The binder, a nanobody, covers part of a β-sheet on UPF0250 protein MOY_02974, including the C-terminal strand, and reaches a neighboring helix and a proline-rich loop.

Target sequence: MKKDAKKGLRDLRQPAAPPTPKITFPCDYSLKVVGDAAEDFAACVCQVIHRHAPGFDESLIQVVDSRNGRFQSVRIVIKATGEQQLSQLFDALKATGRVHMVV

Starting binder: QLQLVESGGGLVQAGGSMRLSCAASGSISKYVVGWHRQAPGKQRELVAAIFDEVTYYDDSVKGRFTISRDNTKNTVYLQMNSLKVEDTAVYYCARGQSYWTYGPPYWGQGTQVTVSS

Computed backbone of the complex, before any changes:
């Protein structure tokens, strides 16, 4: 279908469907892994990440409590090498039973 | 094809409050949803996210911003209190592809928030 490009304006509030998300690999991939606050939560997360994205610098992670202290986020950057790697990482994080959300 | 439409932005004095809304054309209940912002000359950054009752906030907005949602209306909100000039940005609504693969999310078109001193 030919769009109405001509007439000077577009109508830019009428967007096309949002694009399907894509990731270009390899890349630095920022993760914020959120789960119940616990003394060993960051260690649990790091153990899983070491298995699926080895070589990240554990000394650079940040562990941050939620407002009311019920949750913690482990904030980390990994080298992502492919969609299968990320899928396996996320499945492994889910399998711990301790992760509520990864952003 | 999911569509996300933000509203509620505008001009506000520093110290003021503003509430952003994002209407989704499809269900958000089983997804991570969130707000990002992009200030002039900066990269787009995650501000807040929510899944079920679990929330995440960037350190720069913790204590001042609250994300919430109404699954029956497929709408996510960002309540912004104690606004600072530094909060000036285009705010984008976003929904993840699934629980475990939030980014890169689907994006809305953005709404401008301008905080004046």
């Amino acid at each position: 279908m030919k769009k109405d490009a001509k007439k000077g304006l577009r109508d830019l509030r009428q967007p096309a469907a949002p694009p399907t998300p894509k990731i270009t690999f390899p890349c630095d991939y920022s993760l914020k892994v959120v789960g119940d606050a616990a003394e060993d939560f960051a260690a649990c997360v790091c153990q899983v990440i070491h298995r699926h994205a080895p070589g990240f610098d554990e000394s650079l992670i940040q562990v941050v409590d939620s407002r009311n202290g019920r949750f913690q986020s482990v904030r980390i950057v990994i080298k992502a090498t492919g969609e299968q790697q990320l899928s396996q990482l996320f499945d492994a994080l889910k399998a711990t039973g301790r992760v509520h959300m990864v952003v | 094809q999911l569509q996300l439409v933000e509203s509620g932005g505008g001009l506000v004095q520093a110290g003021g409050s503003m509430r952003l809304s994002c209407a989704a054309s499809g269900s958000i209940s089983k997804y991570v949803v969130g707000w990002h912002r992009q200030a002039p000359g900066k990269q787009r950054e995650l501000v807040a996210a929510i899944f079920d009752e679990v929330t995440y906030y960037d350190d720069s907005v913790k204590g001042r911003f609250t994300i919430s949602r109404d699954n029956t209306k497929n709408t996510v909100y960002l309540q912004m209190n104690s606004l600072k000039v530094e909060d000036t940005a285009v705010y984008y609504c976003a929904r993840g592809q699934s629980y475990w693969t939030y980014g890169p999310p689907y994006w809305g078109q953005g709404t401008q928030v301008t905080v004046s001193s």

The structures and binding effects described here come from computation, and none is an experimental result. Numbering runs sequentially along each chain, not by an antibody scheme. Each mutant is made from the working design, the best binder so far.

Q: Binder Pro105, in CDR3, grazes target Pro21. Would P105D be a gain or a loss for binding?

A: A predicted gain, and it becomes the working design. Asp105 has no lasting contact, but the pose shifts: binder Ser98 pairs backbones with target Val102, and binder Tyr99 meets target Phe90 and Val99. The benefit is probably indirect.

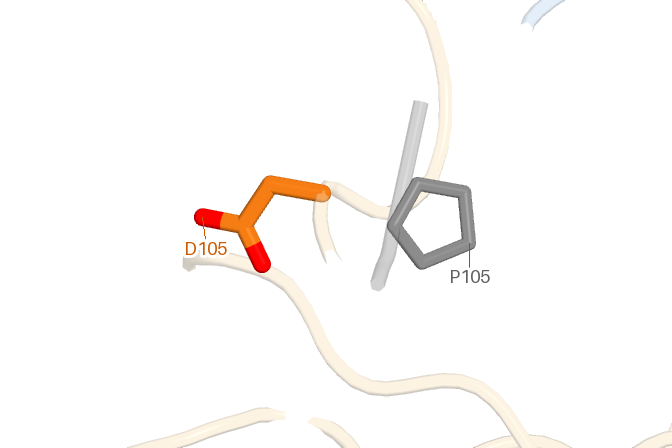
P105D, with the old binder overlaid on the new pose, the old side chain gray and the new orange; target residues, blue elsewhere, are too distant to appear. The close-ups each come from a single predicted structure, whose polar contacts are dashed; the text goes by what most predictions agree on, which may be fewer bonds.

Q: Binder Tyr99 lies against target Phe90, Leu93, Lys94, Val99 and Val102 and hydrogen-bonds to the Val99 backbone. With Y99F, would the binder hold more firmly?

A: No, about as firmly in the prediction, so tyrosine stays. Phenylalanine keeps the packing without the hydrogen bond, suggesting that the hydroxyl adds little.

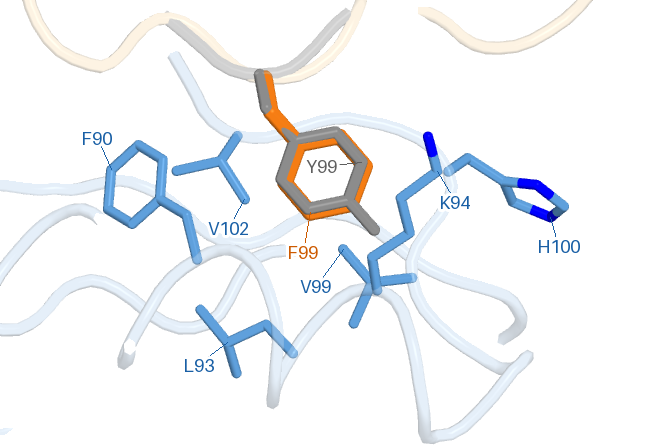
Y99F beside target Phe90, Lys94, Val99 and Val102.

Q: Binder Phe51 brushes target His100 and Met101. Binder Trp100 touches target Val103 and pairs backbones with Val102, binder Thr101 touches target Phe90, and both bond through their backbones to target Tyr29. What would you expect from F51Y, W100Y and T101P?

A: Stronger predicted binding, and all three carry forward. Tyr51 settles against target His100 and Met101, while Tyr100 only skims target Thr20 and Phe90. Pro101 keeps threonine's contacts and adds target Leu86. Its ring may suit this nonpolar helix face, but no substitution can be credited alone.

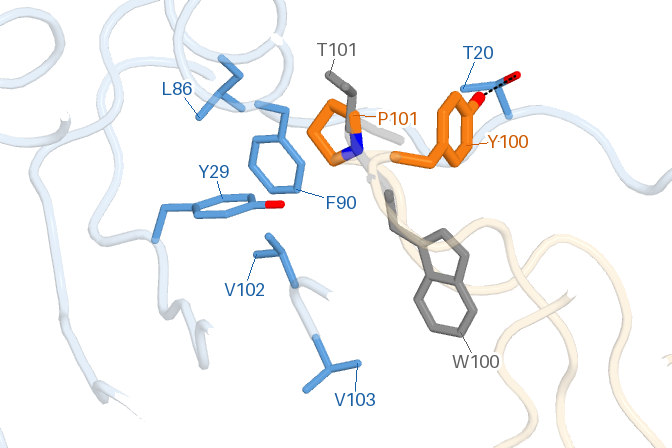
T101P and W100Y near target Tyr29, Leu86 and Phe90.

Q: Binder Tyr99 now touches target Lys94, Val99 and His100, bonding to the backbones of the last two. Is Y99F a gain or a loss here?

A: A computed gain, and it is kept. Phe99 gives up the hydrogen bonds but adds packing against target Val102. The changed loop may now seat a purely nonpolar ring better.

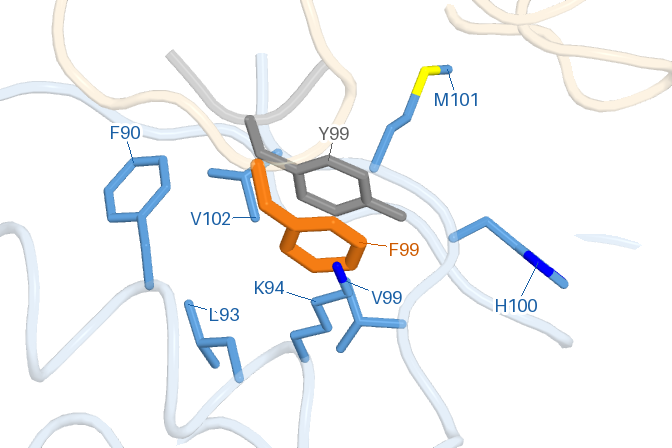
Y99F among target Lys94, Val99, His100 and Val102.

Q: Binder Tyr56, in CDR2, spans target Lys32, Val34, Ser73, Arg75 and Val103. Binder Ser98 meets target Met101 and Val102, and binder Pro101 meets target Tyr29, Leu86 and Phe90. Would Y56D, S98R and P101E tighten the hold?

A: No, the modelled hold loosens, and the mutant is dropped. The pose shifts, and Arg98 bonds to the backbones of target Val99 and His100. Asp56 has only a salt bridge to target Lys32, and Glu101 touches only target Phe90. Lost packing plausibly outweighs the new polar contacts.

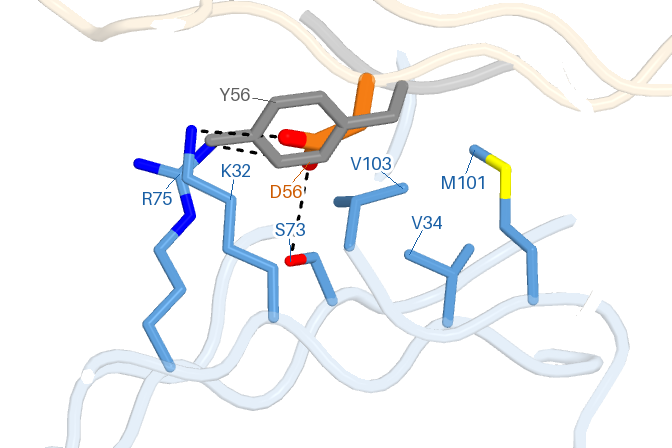
Y56D facing target Lys32, Val34, Ser73 and Arg75.

Q: Binder Gln97 has no persistent target contact. What should Q97E do to binding, if anything?

A: Probably nothing, by the prediction, and glutamine stays. Glutamate finds no partner either.

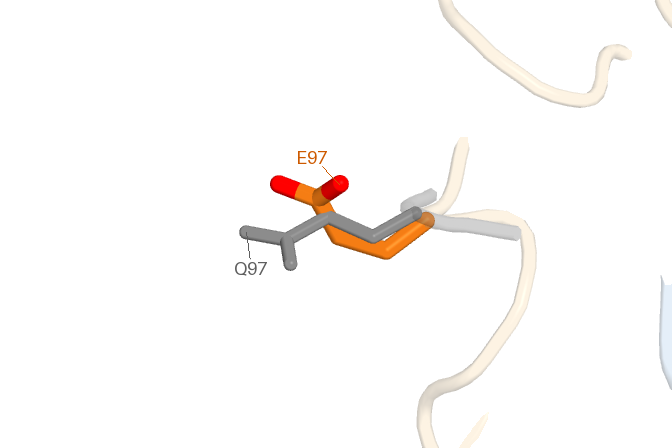
Q97E, with no target residue near enough to draw.

Q: Binder Glu53 forms a salt bridge with target Arg70, binder Tyr56 spans the sheet, and binder Phe99 contacts target Lys94, Val99, His100 and Val102. Are E53Y, Y56A and F99Y a gain or a loss?

A: A large predicted loss, so none is kept. Tyr53 rests on target Arg70 and Phe71, Tyr99 bonds to the target Val99 backbone, and Ala56 scarcely reaches the sheet. Binder Ser98 also loses its backbone pairing. Removing the ring at 56 is a likely cause, though not an isolated one.

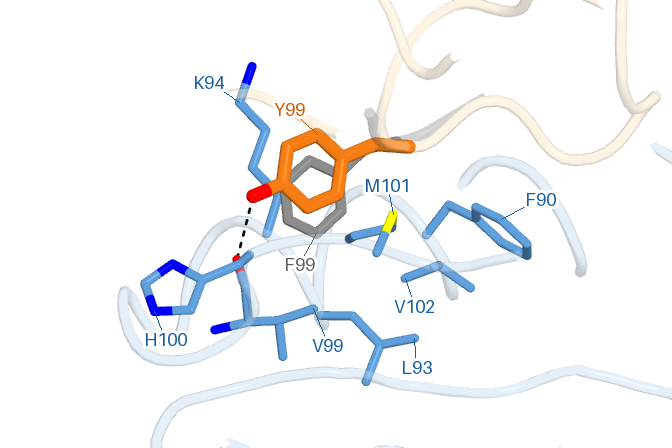
F99Y beside target Lys94, Val99 and His100.

Q: Binder Ser98 touches target Met101 and pairs backbones with Val102. With S98R alone, would the binder grip more firmly?

A: Yes, in the model, and Arg98 joins the working design. It keeps both contacts and adds a hydrogen bond to the target His100 backbone, which may secure CDR3 along the strand. Its earlier companions may have masked this benefit.

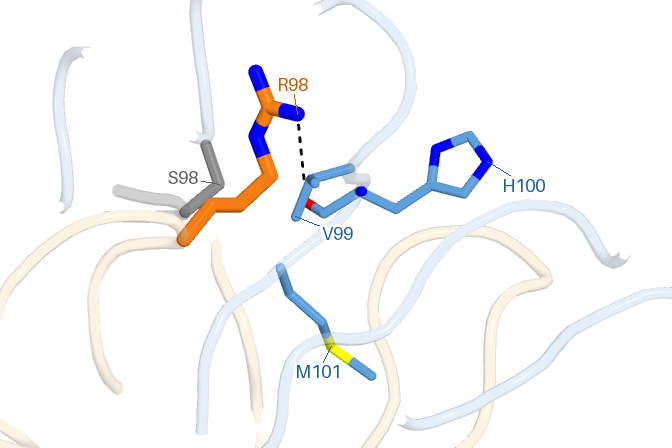
S98R alongside target Val99, His100 and Met101.

Q: Binder Phe99 nestles against target Lys94, Val99 and Val102. What would you expect F99E to do?

A: Weaken predicted binding greatly, so phenylalanine stays. The pose shifts, and glutamate forms a salt bridge with Lys94 but leaves both valines. A charge pair apparently cannot replace that nonpolar packing.

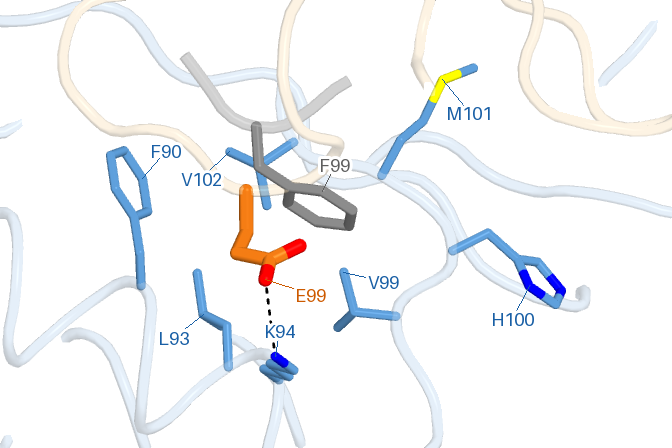
F99E near target Lys94, Val99 and Val102.

Q: Binder Tyr56 covers the sheet, binder Arg98 follows target His100 to Val102, and binder Tyr102 touches target Thr20, Pro21, Ile23 and Glu83. Would Y56L, R98Y and Y102F be a gain or a loss?

A: A large computed loss, and the mutant is discarded. Leu56 retains only target Lys32 and Val34, and Phe102 only target Ile23 and Glu83. Tyr98 trades the bond to target His100 for one to Lys94. Reduced coverage may be responsible, but the effects cannot be separated.

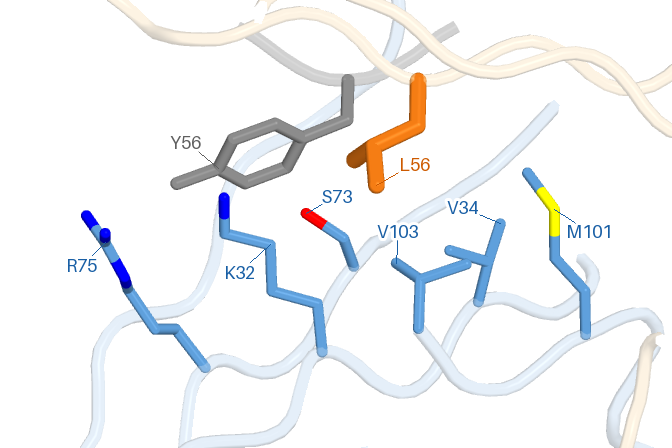
Y56L facing target Lys32, Val34 and Arg75.

Q: Binder Tyr56 rests on target Lys32, Val34, Ser73, Arg75 and Val103. Would Y56F give a firmer hold?

A: No, the predicted hold is about the same, and tyrosine remains. Phenylalanine reaches the same residues, so the ring seems to do the work.

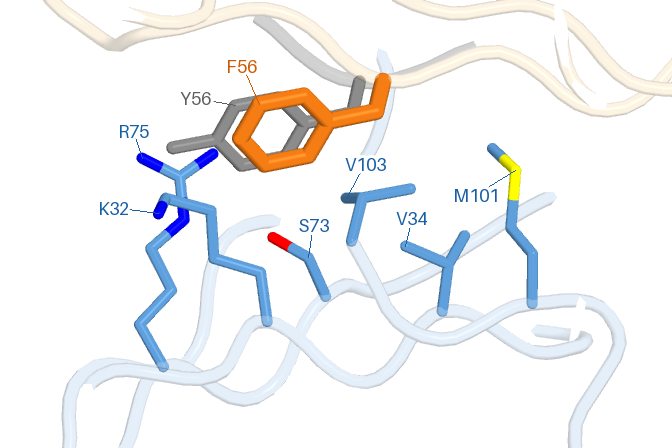
Y56F against target Lys32, Val34, Ser73, Arg75 and Val103.

Q: Binder Thr55 lightly brushes target Val34, Phe71 and Met101. What might T55M do to binding?

A: Little in the model, so it is not adopted. Methionine only skims Val34 and Met101, its length apparently buying no real packing.

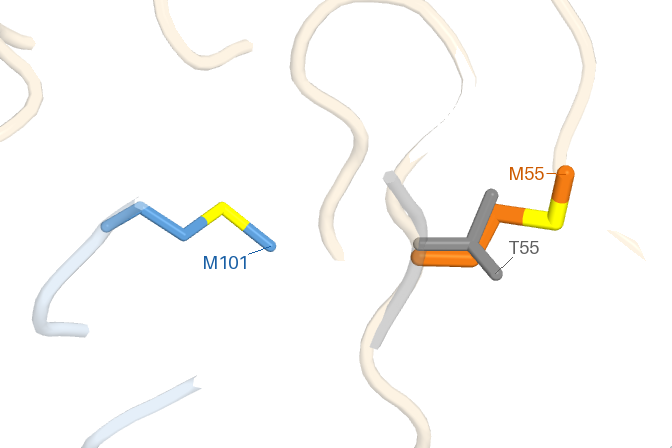
T55M near target Met101.

Q: Binder Phe99 sits against target Lys94, Val99 and Val102. Is F99Q a gain or a loss?

A: A large predicted loss, and Phe99 stays. Glutamine touches Lys94 and bonds to the Val99 backbone but packs against neither valine. Since it is neutral, the fault it shares with glutamate is probably the missing nonpolar ring.

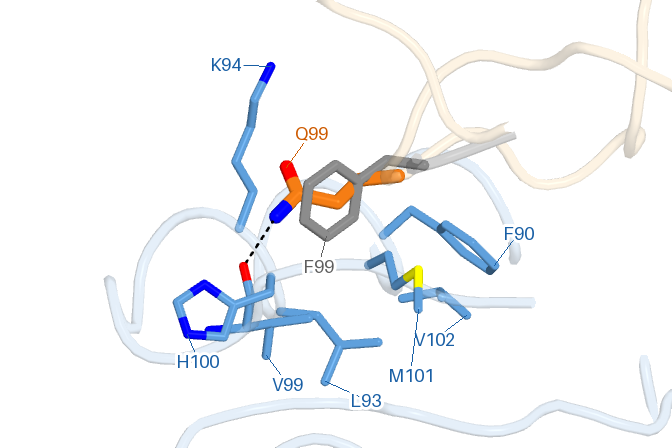
F99Q beside target Lys94, Val99 and Val102.

Q: Binder Tyr51 grazes target His100 and Met101, binder Thr55 grazes target Val34, Phe71 and Met101, and the binder Tyr57 backbone bonds to target Arg75. With Y51W, T55H and Y57F, would the hold be firmer?

A: No, it is computed to be similar, and the working design stands. Trp51 leans on target His100, His55 stays peripheral, and Phe57 loses the bond. Binder Asp58 gains a salt bridge to target Arg75, so the changes may cancel.

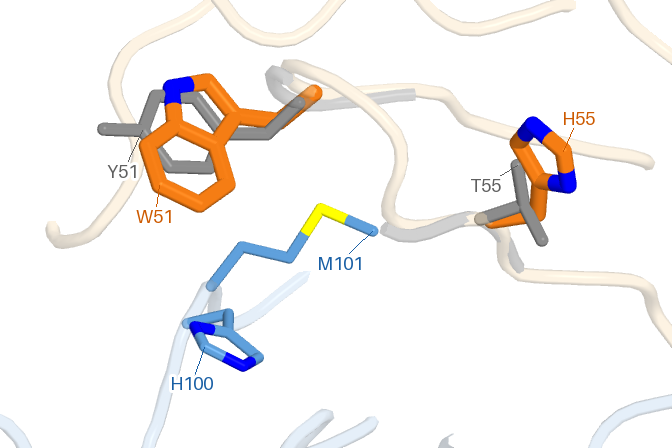
T55H and Y51W near target His100 and Met101.

Q: In the working design, binder Asp58 only just reaches target Arg75. What would you expect from D58L?

A: No real change in predicted binding, so aspartate stays. Leucine has no stable contact, consistent with a marginal position.

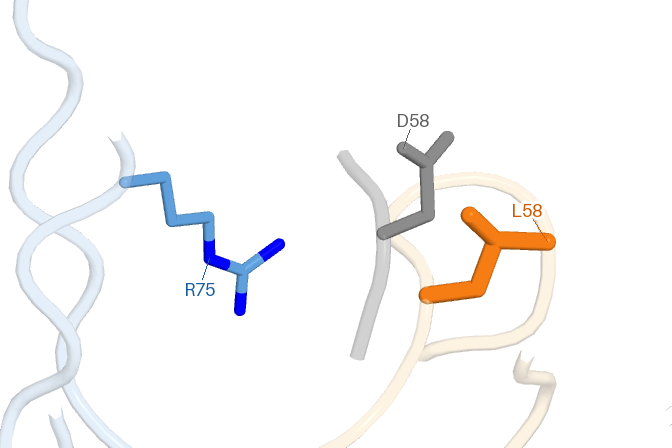
D58L near target Arg75.

Q: Binder Arg98 touches target Met101 and bonds to the His100 and Val102 backbones. Would R98P be a gain or a loss?

A: A large modelled loss, and arginine stays. Proline keeps only the Val102 bond, and binder Phe99, Pro101 and Tyr102 each lose some packing. Its rigid ring may distort the loop.

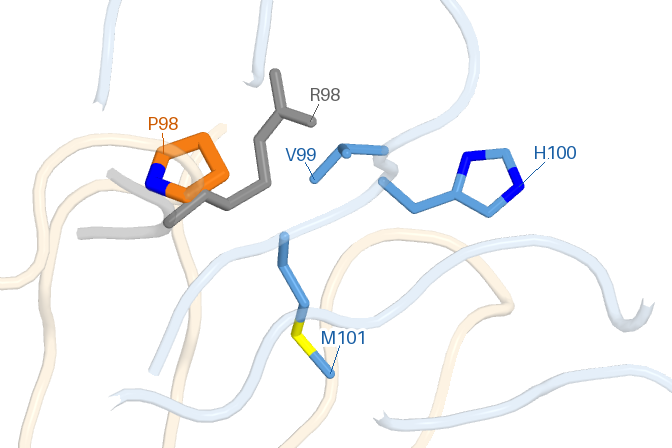
R98P alongside target Val99, His100 and Met101.

Q: Binder Tyr100 makes glancing contact with target Thr20 and Phe90. Would Y100L make the binder hold more firmly?

A: No, less firmly in the prediction, so tyrosine remains. Leucine skims only Phe90, and binder Tyr102 loses target Pro21. These small changes do not clearly explain the result.

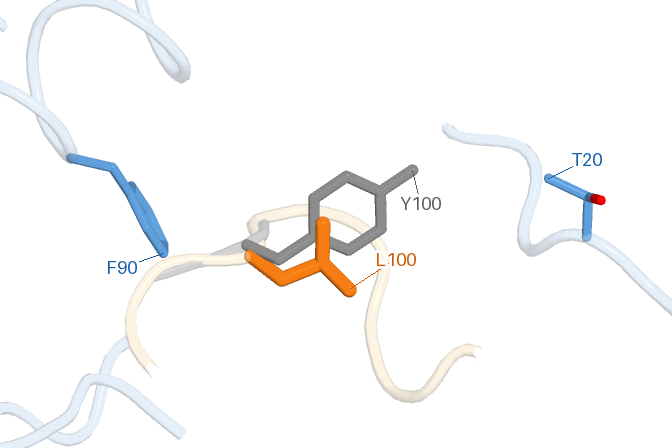
Y100L near target Thr20 and Phe90.

Q: Binder Phe99 contacts target Lys94, Val99 and Val102. What should F99Y do by itself, with binder Arg98 in place?

A: Probably nothing to modelled binding, and phenylalanine is retained. Tyrosine trades target Val102 for His100 and bonds to the Val99 backbone. Either ring seems to fit, with any preference depending on the surrounding loop.

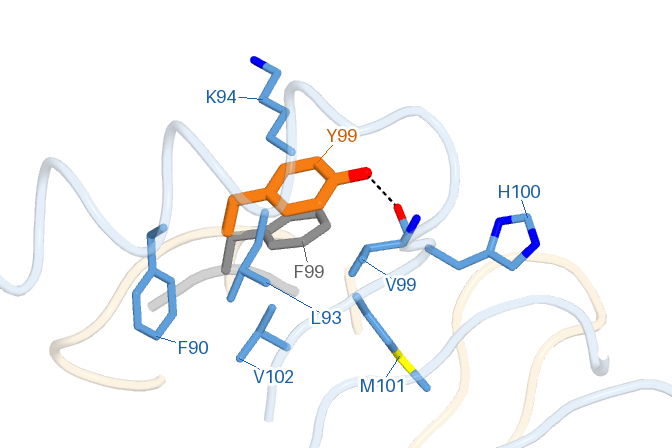
F99Y among target Lys94, Val99, His100 and Val102.

Q: Binder Phe99 meets target Lys94, Val99 and Val102, binder Pro101 meets target Tyr29, Leu86 and Phe90, and binder Tyr102 meets the target's proline-rich loop and Glu83. Are F99G, P101S and Y102L a gain or a loss?

A: A predicted loss, and none is kept. Gly99 hardly touches the target. In a shifted pose, Ser101 bonds to target Tyr29 and Val102, and Leu102 moves onto target Leu86 and Phe90, perhaps partly compensating for the missing ring.

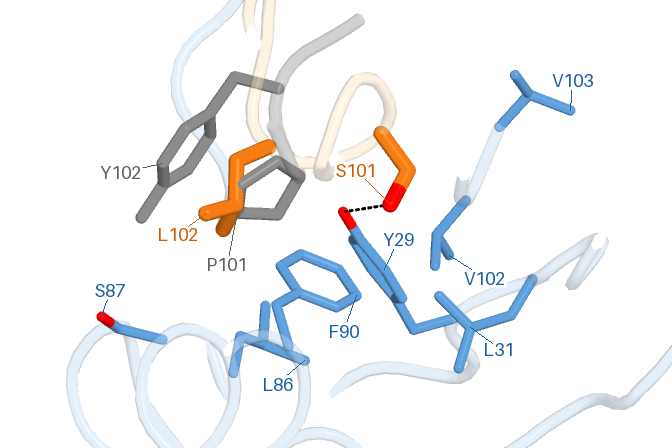
P101S and Y102L near target Tyr29, Leu86, Phe90 and Val102.

The best design carries F51Y, S98R, Y99F, W100Y, T101P and P105D, and is predicted to bind far better than the starting binder.

Final binder: QLQLVESGGGLVQAGGSMRLSCAASGSISKYVVGWHRQAPGKQRELVAAIYDEVTYYDDSVKGRFTISRDNTKNTVYLQMNSLKVEDTAVYYCARGQRFYPYGPDYWGQGTQVTVSS

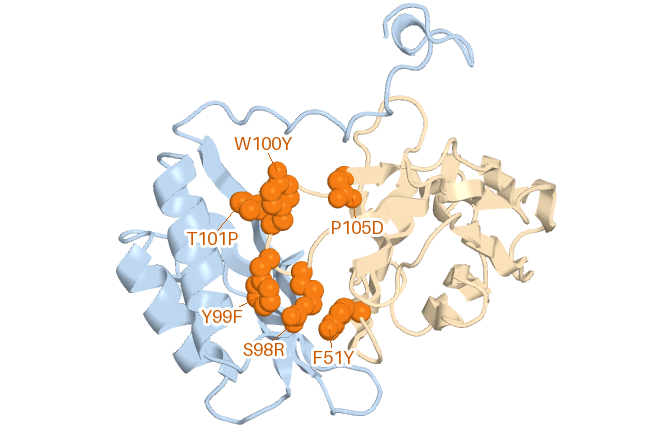
The final complex, with the target pale blue, the binder pale orange and the substituted side chains as orange spheres.

The predictions favor aromatic rings at binder positions 99 and 56. The first sits against target Lys94, Val99 and Val102, where phenylalanine matches or beats tyrosine. The second spans the sheet around target Lys32, Val34 and Arg75, where either ring serves. Binder position 98 does best with arginine, bonded to the backbone of the target's C-terminal strand.

The favored CDR3 also places Pro101 on the helix and Tyr102 on the proline-rich loop, although neither is tested alone. It prefers tyrosine to leucine at 100 and aspartate to proline at 105, despite little direct contact. The single substitutions at binder positions 55, 58 and 97 make little difference.

For predicted binding, avoid glutamate or glutamine at binder position 99 and proline at 98. Be wary of removing the ring at 56: every mutant that does so fares worse, though each has other substitutions too. On this surface, a new salt bridge or hydrogen bond does not appear to repay the loss of a well-packed ring.